# Designing a minibinder for an AIG2-like protein

The target is a gamma-glutamylcyclotransferase AIG2-like domain-containing protein from Alphaproteobacteria.

Target sequence: MTKPPVQAGDLFVFYGLLKLGAAGQPAELPLGTAGAFGAPCRFRGRMVDLGGFPGVVAGDELCHGIRWKLDDVSIVDPMDDFEDVTDDPATSLYIRTRIPLCDDTGNETGETAWIYWYNKPVDGFSPVADGNWPLDAGKTRK

Starting binder: QSEAEKILEQLKNPGKREKLAHVALQYENVDREFEELVARLPPEEREDFRRAYEGLPEDEKPAFARALEVYVRRLEAER

Modelled complex:
Amino acid sequence: MTKPPVQAGDLFVFYGLLKLGAAGQPAELPLGTAGAFGAPCRFRGRMVDLGGFPGVVAGDELCHGIRWKLDDVSIVDPMDDFEDVTDDPATSLYIRTRIPLCDDTGNETGETAWIYWYNKPVDGFSPVADGNWPLDAGKTRK
Amino acid sequence: QSEAEKILEQLKNPGKREKLAHVALQYENVDREFEELVARLPPEEREDFRRAYEGLPEDEKPAFARALEVYVRRLEAER
């Protein structure tokens, strides 16, 4: 099994283009009906600007995300396709994995969430300020 | 709707297009990679992909080639 299984009721944390209202969010993914967006949250990582979209790798910065609770598991394959997650981790742009969530003070909430973890080198990319990808960041180009 | 047309539809999303183009930076020659990938498709799909690729602006061709690579690898994994 090359992609870990996901179940209805599982929590995701979105930090990039899948966030509610984010520029570049794919209109064809019915995120509002296949699941439910929840409150903002934090998580430990290191967020970089990849040129119109962010990536997070291992790190100790307190990044920003939003909760999304999965209802309809049929959305997971299309979500993985959007994130260029393949069956072979060696060729995937992101890896879908689990992390603990934190509150605003960096304390773990006890929740574990799926995250799209960036799976390519980050050398040479600029950090994202405060680990917080702006909702309108992808719209500044023509 | 052909598979090539499905990929063209994906490219209308700016975020998806940028992710695909980001990965395509690895290609030394986008046109060569595209032709190698097309040769790995079933023969009946090849003309649809060639027509779509030739119709794209040059700056959108890298993203299209990466989307084709993902599709080809998926087909080969199903064998």

Every structure and outcome here comes from computed predictions, not from measurements of binding.

## 1. K16->I/R73->S

What happens with K16->I/R73->S, in the binder's helices 2 and 5?

The design ranks worse than the start, which remains the reference, and has no reliable pose. Binder K16 hydrogen-bonds to the target backbone at D81 and F82, while R73 only grazes target T91. Isoleucine cannot make those bonds, a plausible cost, though neither swap is tested alone.

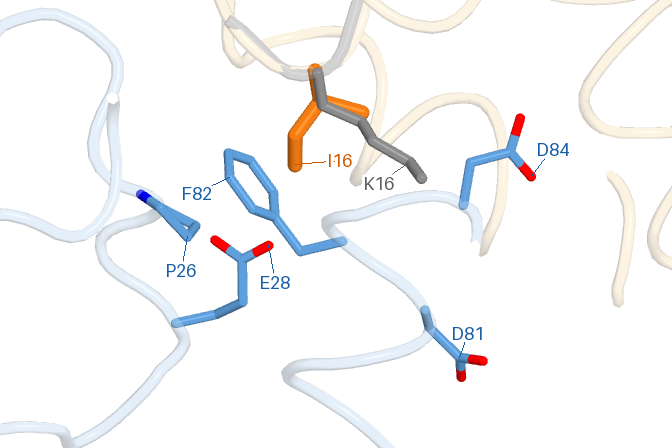
K16->I overlaid on the earlier pose, with the old side chain gray, the new one orange and target residues, including D81 and F82, blue. Only one of the repeated predictions is pictured each time, with dashes for its possible hydrogen bonds; only those that persist from model to model count as bonds in the text.

## 2. V23->E

How does an acid fare in helix 2, with V23->E?

The swap is predicted to be damaging. Binder V23 rests against target L93, and with glutamate the binder's placement becomes uncertain. A charged group probably suits this nonpolar contact poorly.

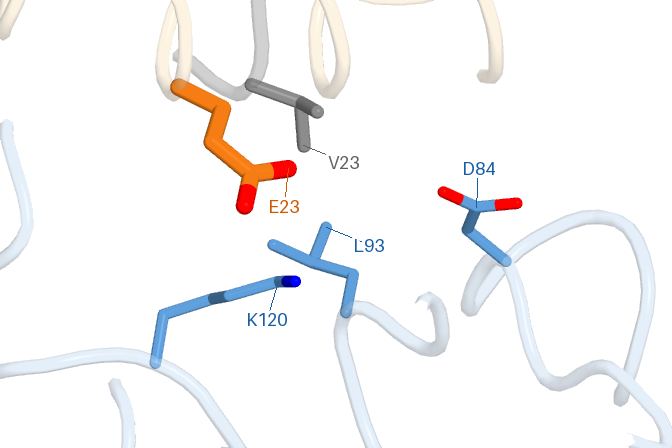
V23->E with target D84, L93 and K120.

## 3. R66->Y

What does R66->Y do in helix 5?

This design is predicted to bind worse. Binder R66 forms a salt bridge with target D84 and a hydrogen bond to the backbone of target T91. The variant's contacts are unresolved, but neutral tyrosine cannot replace the charge pair, which likely matters.

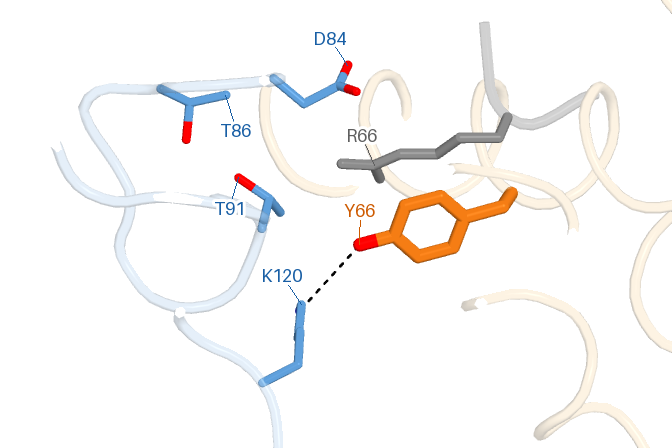
R66->Y with target D84, T86 and T91.

## 4. E18->N/K19->I

What follows when E18->N/K19->I removes two charges from helix 2?

The design ranks better and becomes the reference. Binder N18 lies against target F53, as E18 did. Binder K19 touched target L17, F53 and L93 and paired with E83, whereas I19 sits against target F53 and F82. Elsewhere, binder H22 gains a hydrogen bond to the target's L50 backbone, and R66 loses its bond to T91. A branched hydrocarbon may suit the two aromatic rings enough to outweigh the lost salt bridge, but the swaps cannot be credited separately.

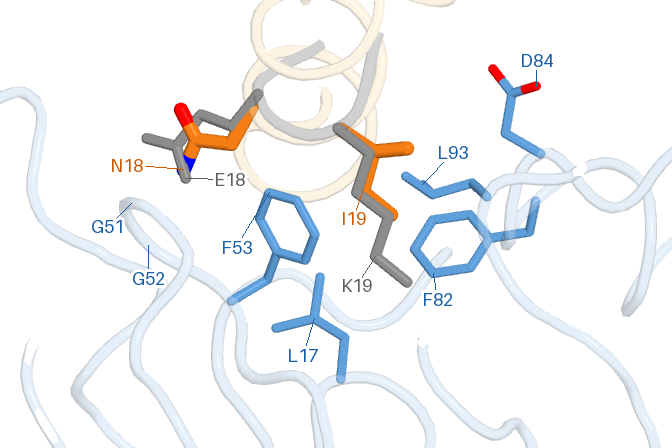
E18->N/K19->I with target L17, F53, F82 and L93.

## 5. N18->R/H22->L/R32->A

How does N18->R/H22->L/R32->A, across helices 2 and 3, compare?

It ranks far worse, with no dependable model of the complex. Binder H22 touches target L50, F53 and F125 and hydrogen-bonds to Y118. Leucine may fit these flat neighbors less well than a ring, and arginine may be too long where N18 meets target F53. Binder R32 has no steady contact to lose.

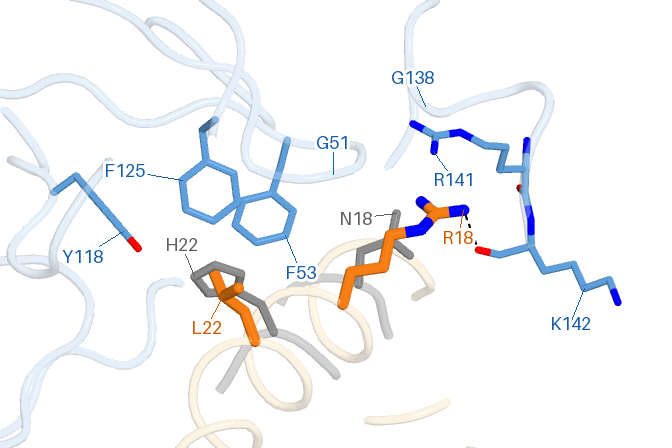
N18->R/H22->L with target F53, Y118, F125 and R141.

## 6. G15->H

What comes of adding a side chain to helix 2 with G15->H?

The result is expected to be a weaker binder. Binder G15 just brushes target L17 and G24, and the variant cannot be placed with confidence. There may be little room for a side chain here.

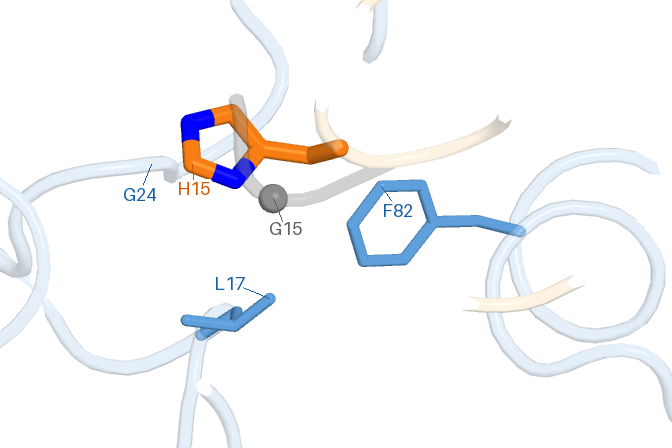
G15->H with target L17, G24 and F82.

## 7. N18->V/V23->I

How does a more hydrophobic helix 2 fare, with N18->V/V23->I?

The pair is predicted to be very harmful. In the reference, binder N18 meets target F53, and V23 meets target D84 and L93. The new arrangement is uncertain, so the cost could come from losing the polar amide at 18, crowding at 23, or both.

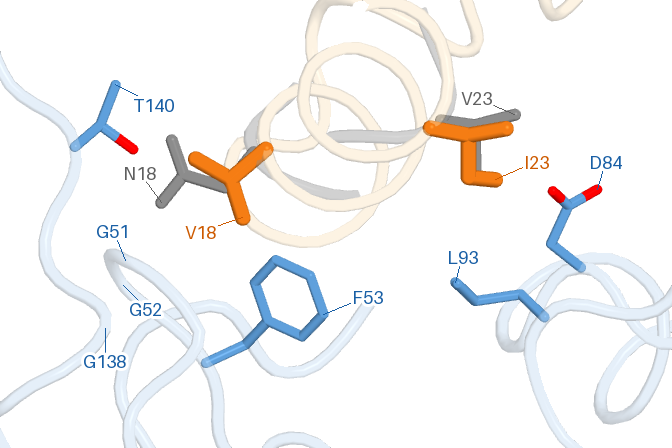
N18->V/V23->I with target F53, D84, L93 and T140.

## 8. I19->L

What is the effect of exchanging isomers in helix 2, with I19->L?

The design is predicted to bind far worse. Binder I19 nestles against target F53 and F82, while leucine yields no convincing pose. The two have the same size and similar hydrophobicity, so the position of the branch probably decides the fit.

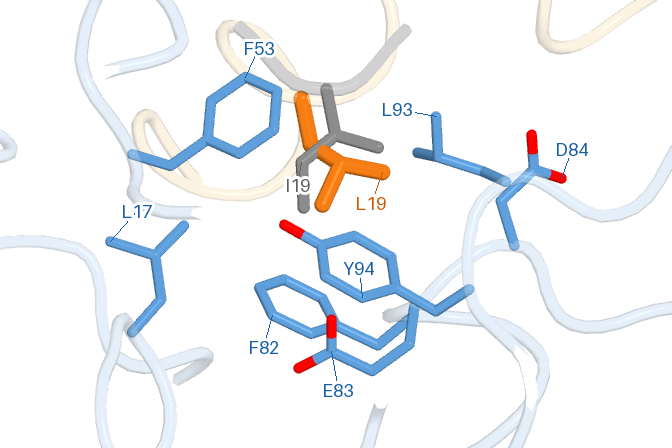
I19->L with target L17, F53, F82 and L93.

## 9. H22->F

What happens when H22->F trades one ring for another in helix 2?

The swap is predicted to be advantageous and joins the reference. Binder F22 gives up histidine's hydrogen bonds to target Y118 and the L50 backbone. It keeps contact with target L50, F53 and F125 and now also presses against L93 and Y118. Binder N18 gains a hydrogen bond to the target's T140 backbone. This largely nonpolar patch seems to favor aromatic packing over polar bonds.

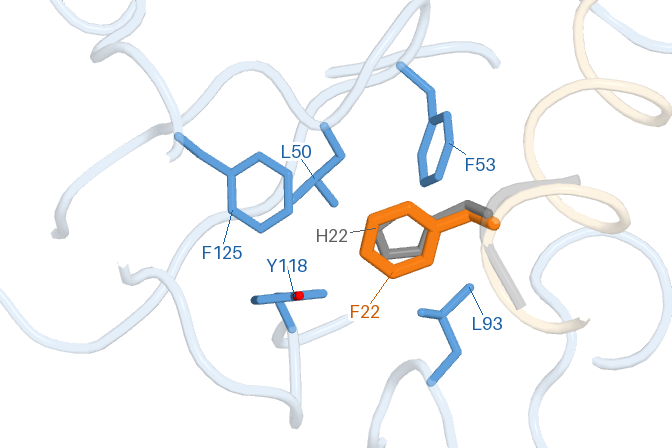
H22->F with target L50, F53, L93, Y118 and F125.

## 10. G15->Y/R17->Q

Where does G15->Y/R17->Q, early in helix 2, rank?

It ranks far worse, and its binding mode is unclear. Binder R17 sits near target R141, so glutamine should ease a repulsion. Any such benefit may be overwhelmed by a bulky ring where G15 approaches target L17 and G24, consistent with design 6.

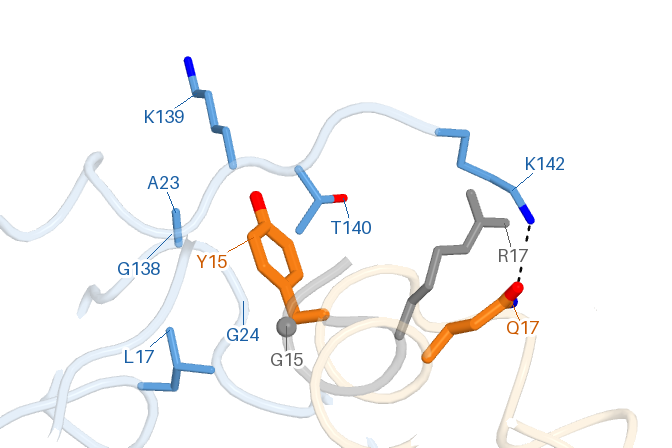
G15->Y/R17->Q with target L17, G24, G138 and K139.

## 11. N13->R/K16->R/V23->F

What do larger side chains do in helix 2 and the preceding loop, with N13->R/K16->R/V23->F?

Together they are predicted to be severely damaging. Binder N13 hydrogen-bonds to the target backbone at G24 and Q25, K16 does so at D81 and F82, and V23 fits against target D84 and L93. Extra bulk could disturb any of these, and no trustworthy pose shows which.

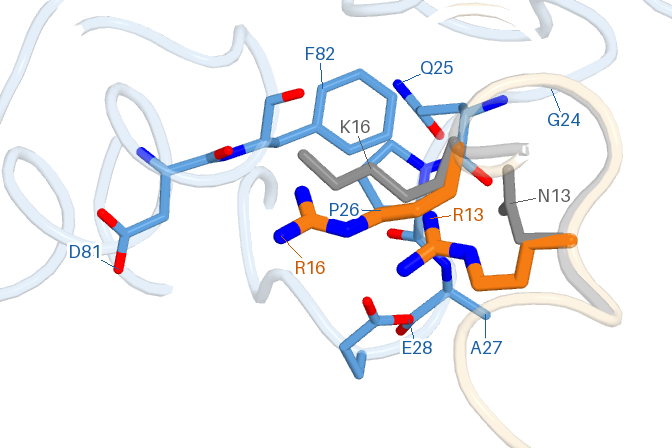
N13->R/K16->R overlaid on the earlier pose, with target G24, Q25, D81 and F82.

## 12. K16->L

How does K16->L, a lone swap in helix 2, turn out?

A much weaker binder is expected, and the model settles on no clear placement. Leucine might still touch target F82, but it lacks the amine that bonds to the target backbone at D81 and F82. With design 1, this suggests that a shorter, purely nonpolar side chain is a poor match here.

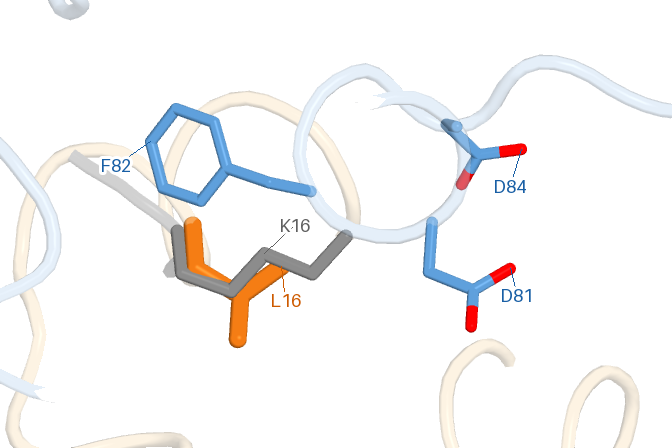
K16->L overlaid on the earlier pose, with target D81, F82 and D84.

## 13. V70->K

What does a new charge in helix 5 bring, with V70->K?

The design is predicted to bind better and takes over as the reference. Binder V70 had no lasting target contact, while K70 forms salt bridges with target D81 and D84 and hydrogen-bonds to the D81 backbone. Binder K16 loses its bonds to the target backbone, and N13 loses its bond to target G24. Matching the acidic patch apparently more than repays these losses.

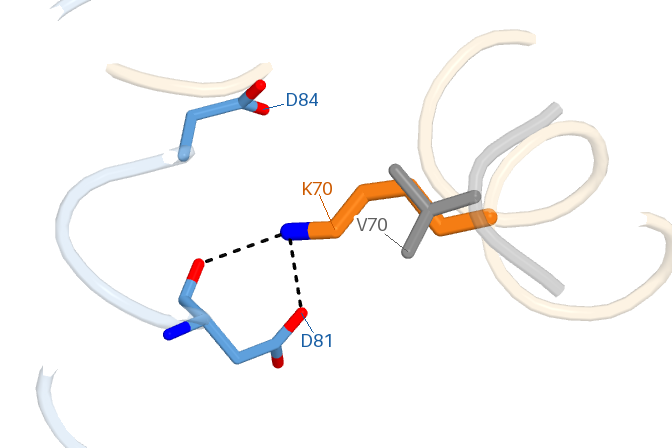
V70->K with target D81 and D84.

## 14. A24->G/L25->R/R73->E

What results from A24->G/L25->R/R73->E, in helices 2 and 5?

The combination is predicted to be helpful, and all three swaps enter the reference. None of the old residues touched the target steadily. Of the new ones only R25 does, hydrogen-bonding to the backbone of the target's last residue, K142. Binder P14 and R17 also settle against target K139 and R141, respectively, and the bond from N18 to target T140 appears again. A closer hold on this tail may explain the gain, though no swap is isolated.

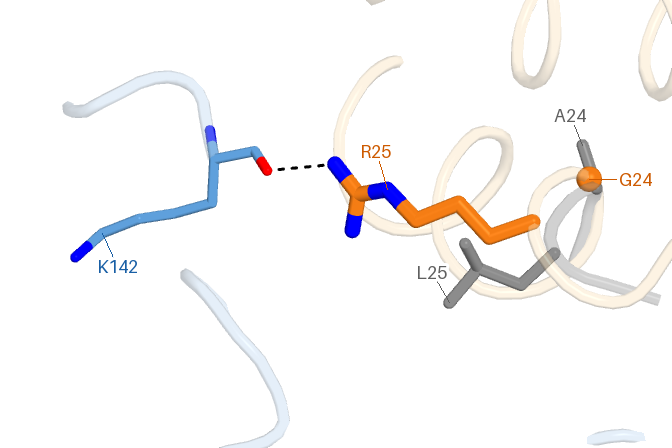
A24->G/L25->R with target K142.

## 15. G15->S/V23->R

How does G15->S/V23->R, in helix 2, compare with the reference?

It ranks far worse and cannot be positioned reliably. Binder G15 skims target L17, G24, F82 and G138, so even serine may crowd it. Arginine could in principle pair with target D84, but it replaces V23's compact contact with target D84 and L93. Either swap could be responsible.

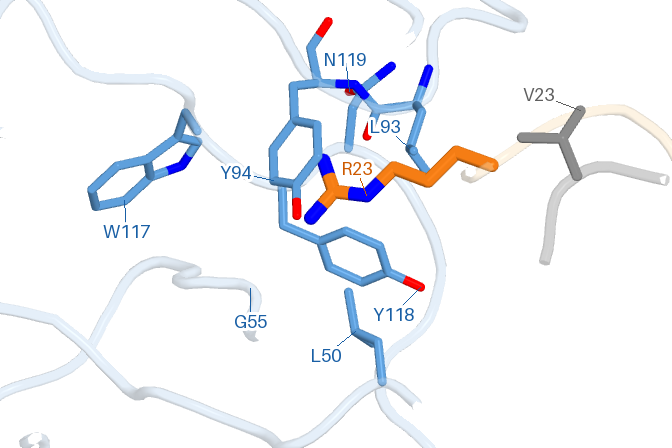
V23->R overlaid on the earlier pose, with target L93, Y94 and Y118.

## 16. I19->A/R25->K

What happens with smaller side chains in helix 2, through I19->A/R25->K?

Predicted binding is far worse, and the new contacts are uncertain. Alanine probably leaves a gap where binder I19 meets target F53 and F82, and lysine may not reproduce R25's bond to the target's K142 backbone.

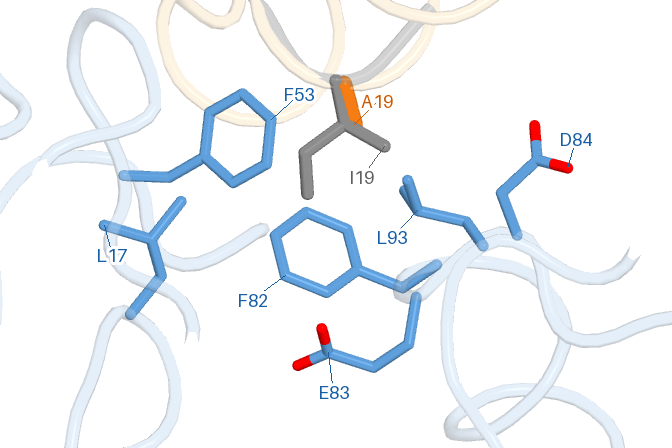
I19->A overlaid on the earlier pose, with target F53, F82 and L93.

## What the target wants

Design 14 is the best overall and ranks far better than the start, with a confidently predicted interface. It carries E18->N/K19->I/H22->F/A24->G/L25->R/V70->K/R73->E.

Final binder: QSEAEKILEQLKNPGKRNILAFVGRQYENVDREFEELVARLPPEEREDFRRAYEGLPEDEKPAFARALEKYVERLEAER

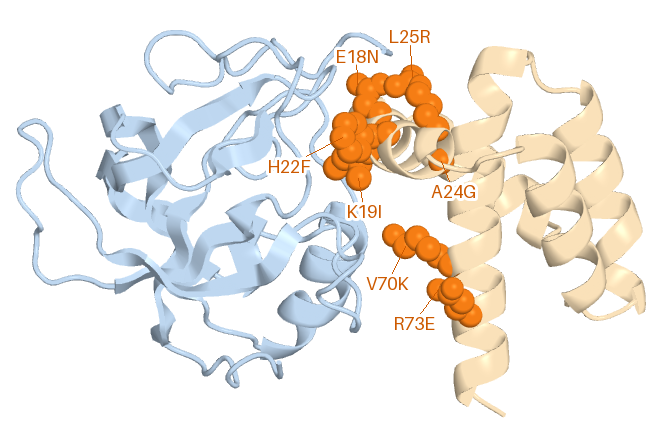
The final complex, with the target pale blue, the binder pale orange and side chains that differ from the start as orange spheres.

The predictions favor a closely fitted nonpolar center on binder helix 2: isoleucine at 19 against target F53 and F82, phenylalanine at 22 among target L50, F53, L93, Y118 and F125, and compact valine at 23 against target L93.

Around it, they favor positive side chains facing the target's acids, with binder K16 paired to E28 in the final model, R66 to D84, and K70 to D81 and D84. Binder N13, N18 and R25 add hydrogen bonds to the target backbone, the latter two along its tail.

They argue against bulk at binder position 15, a reshaped or smaller side chain at 19, charge or extra size at 23, and loss of the positive charge at 16 or 66. The warnings about shrinking 19 and enlarging 23 are less certain, since they rest mainly on combined swaps.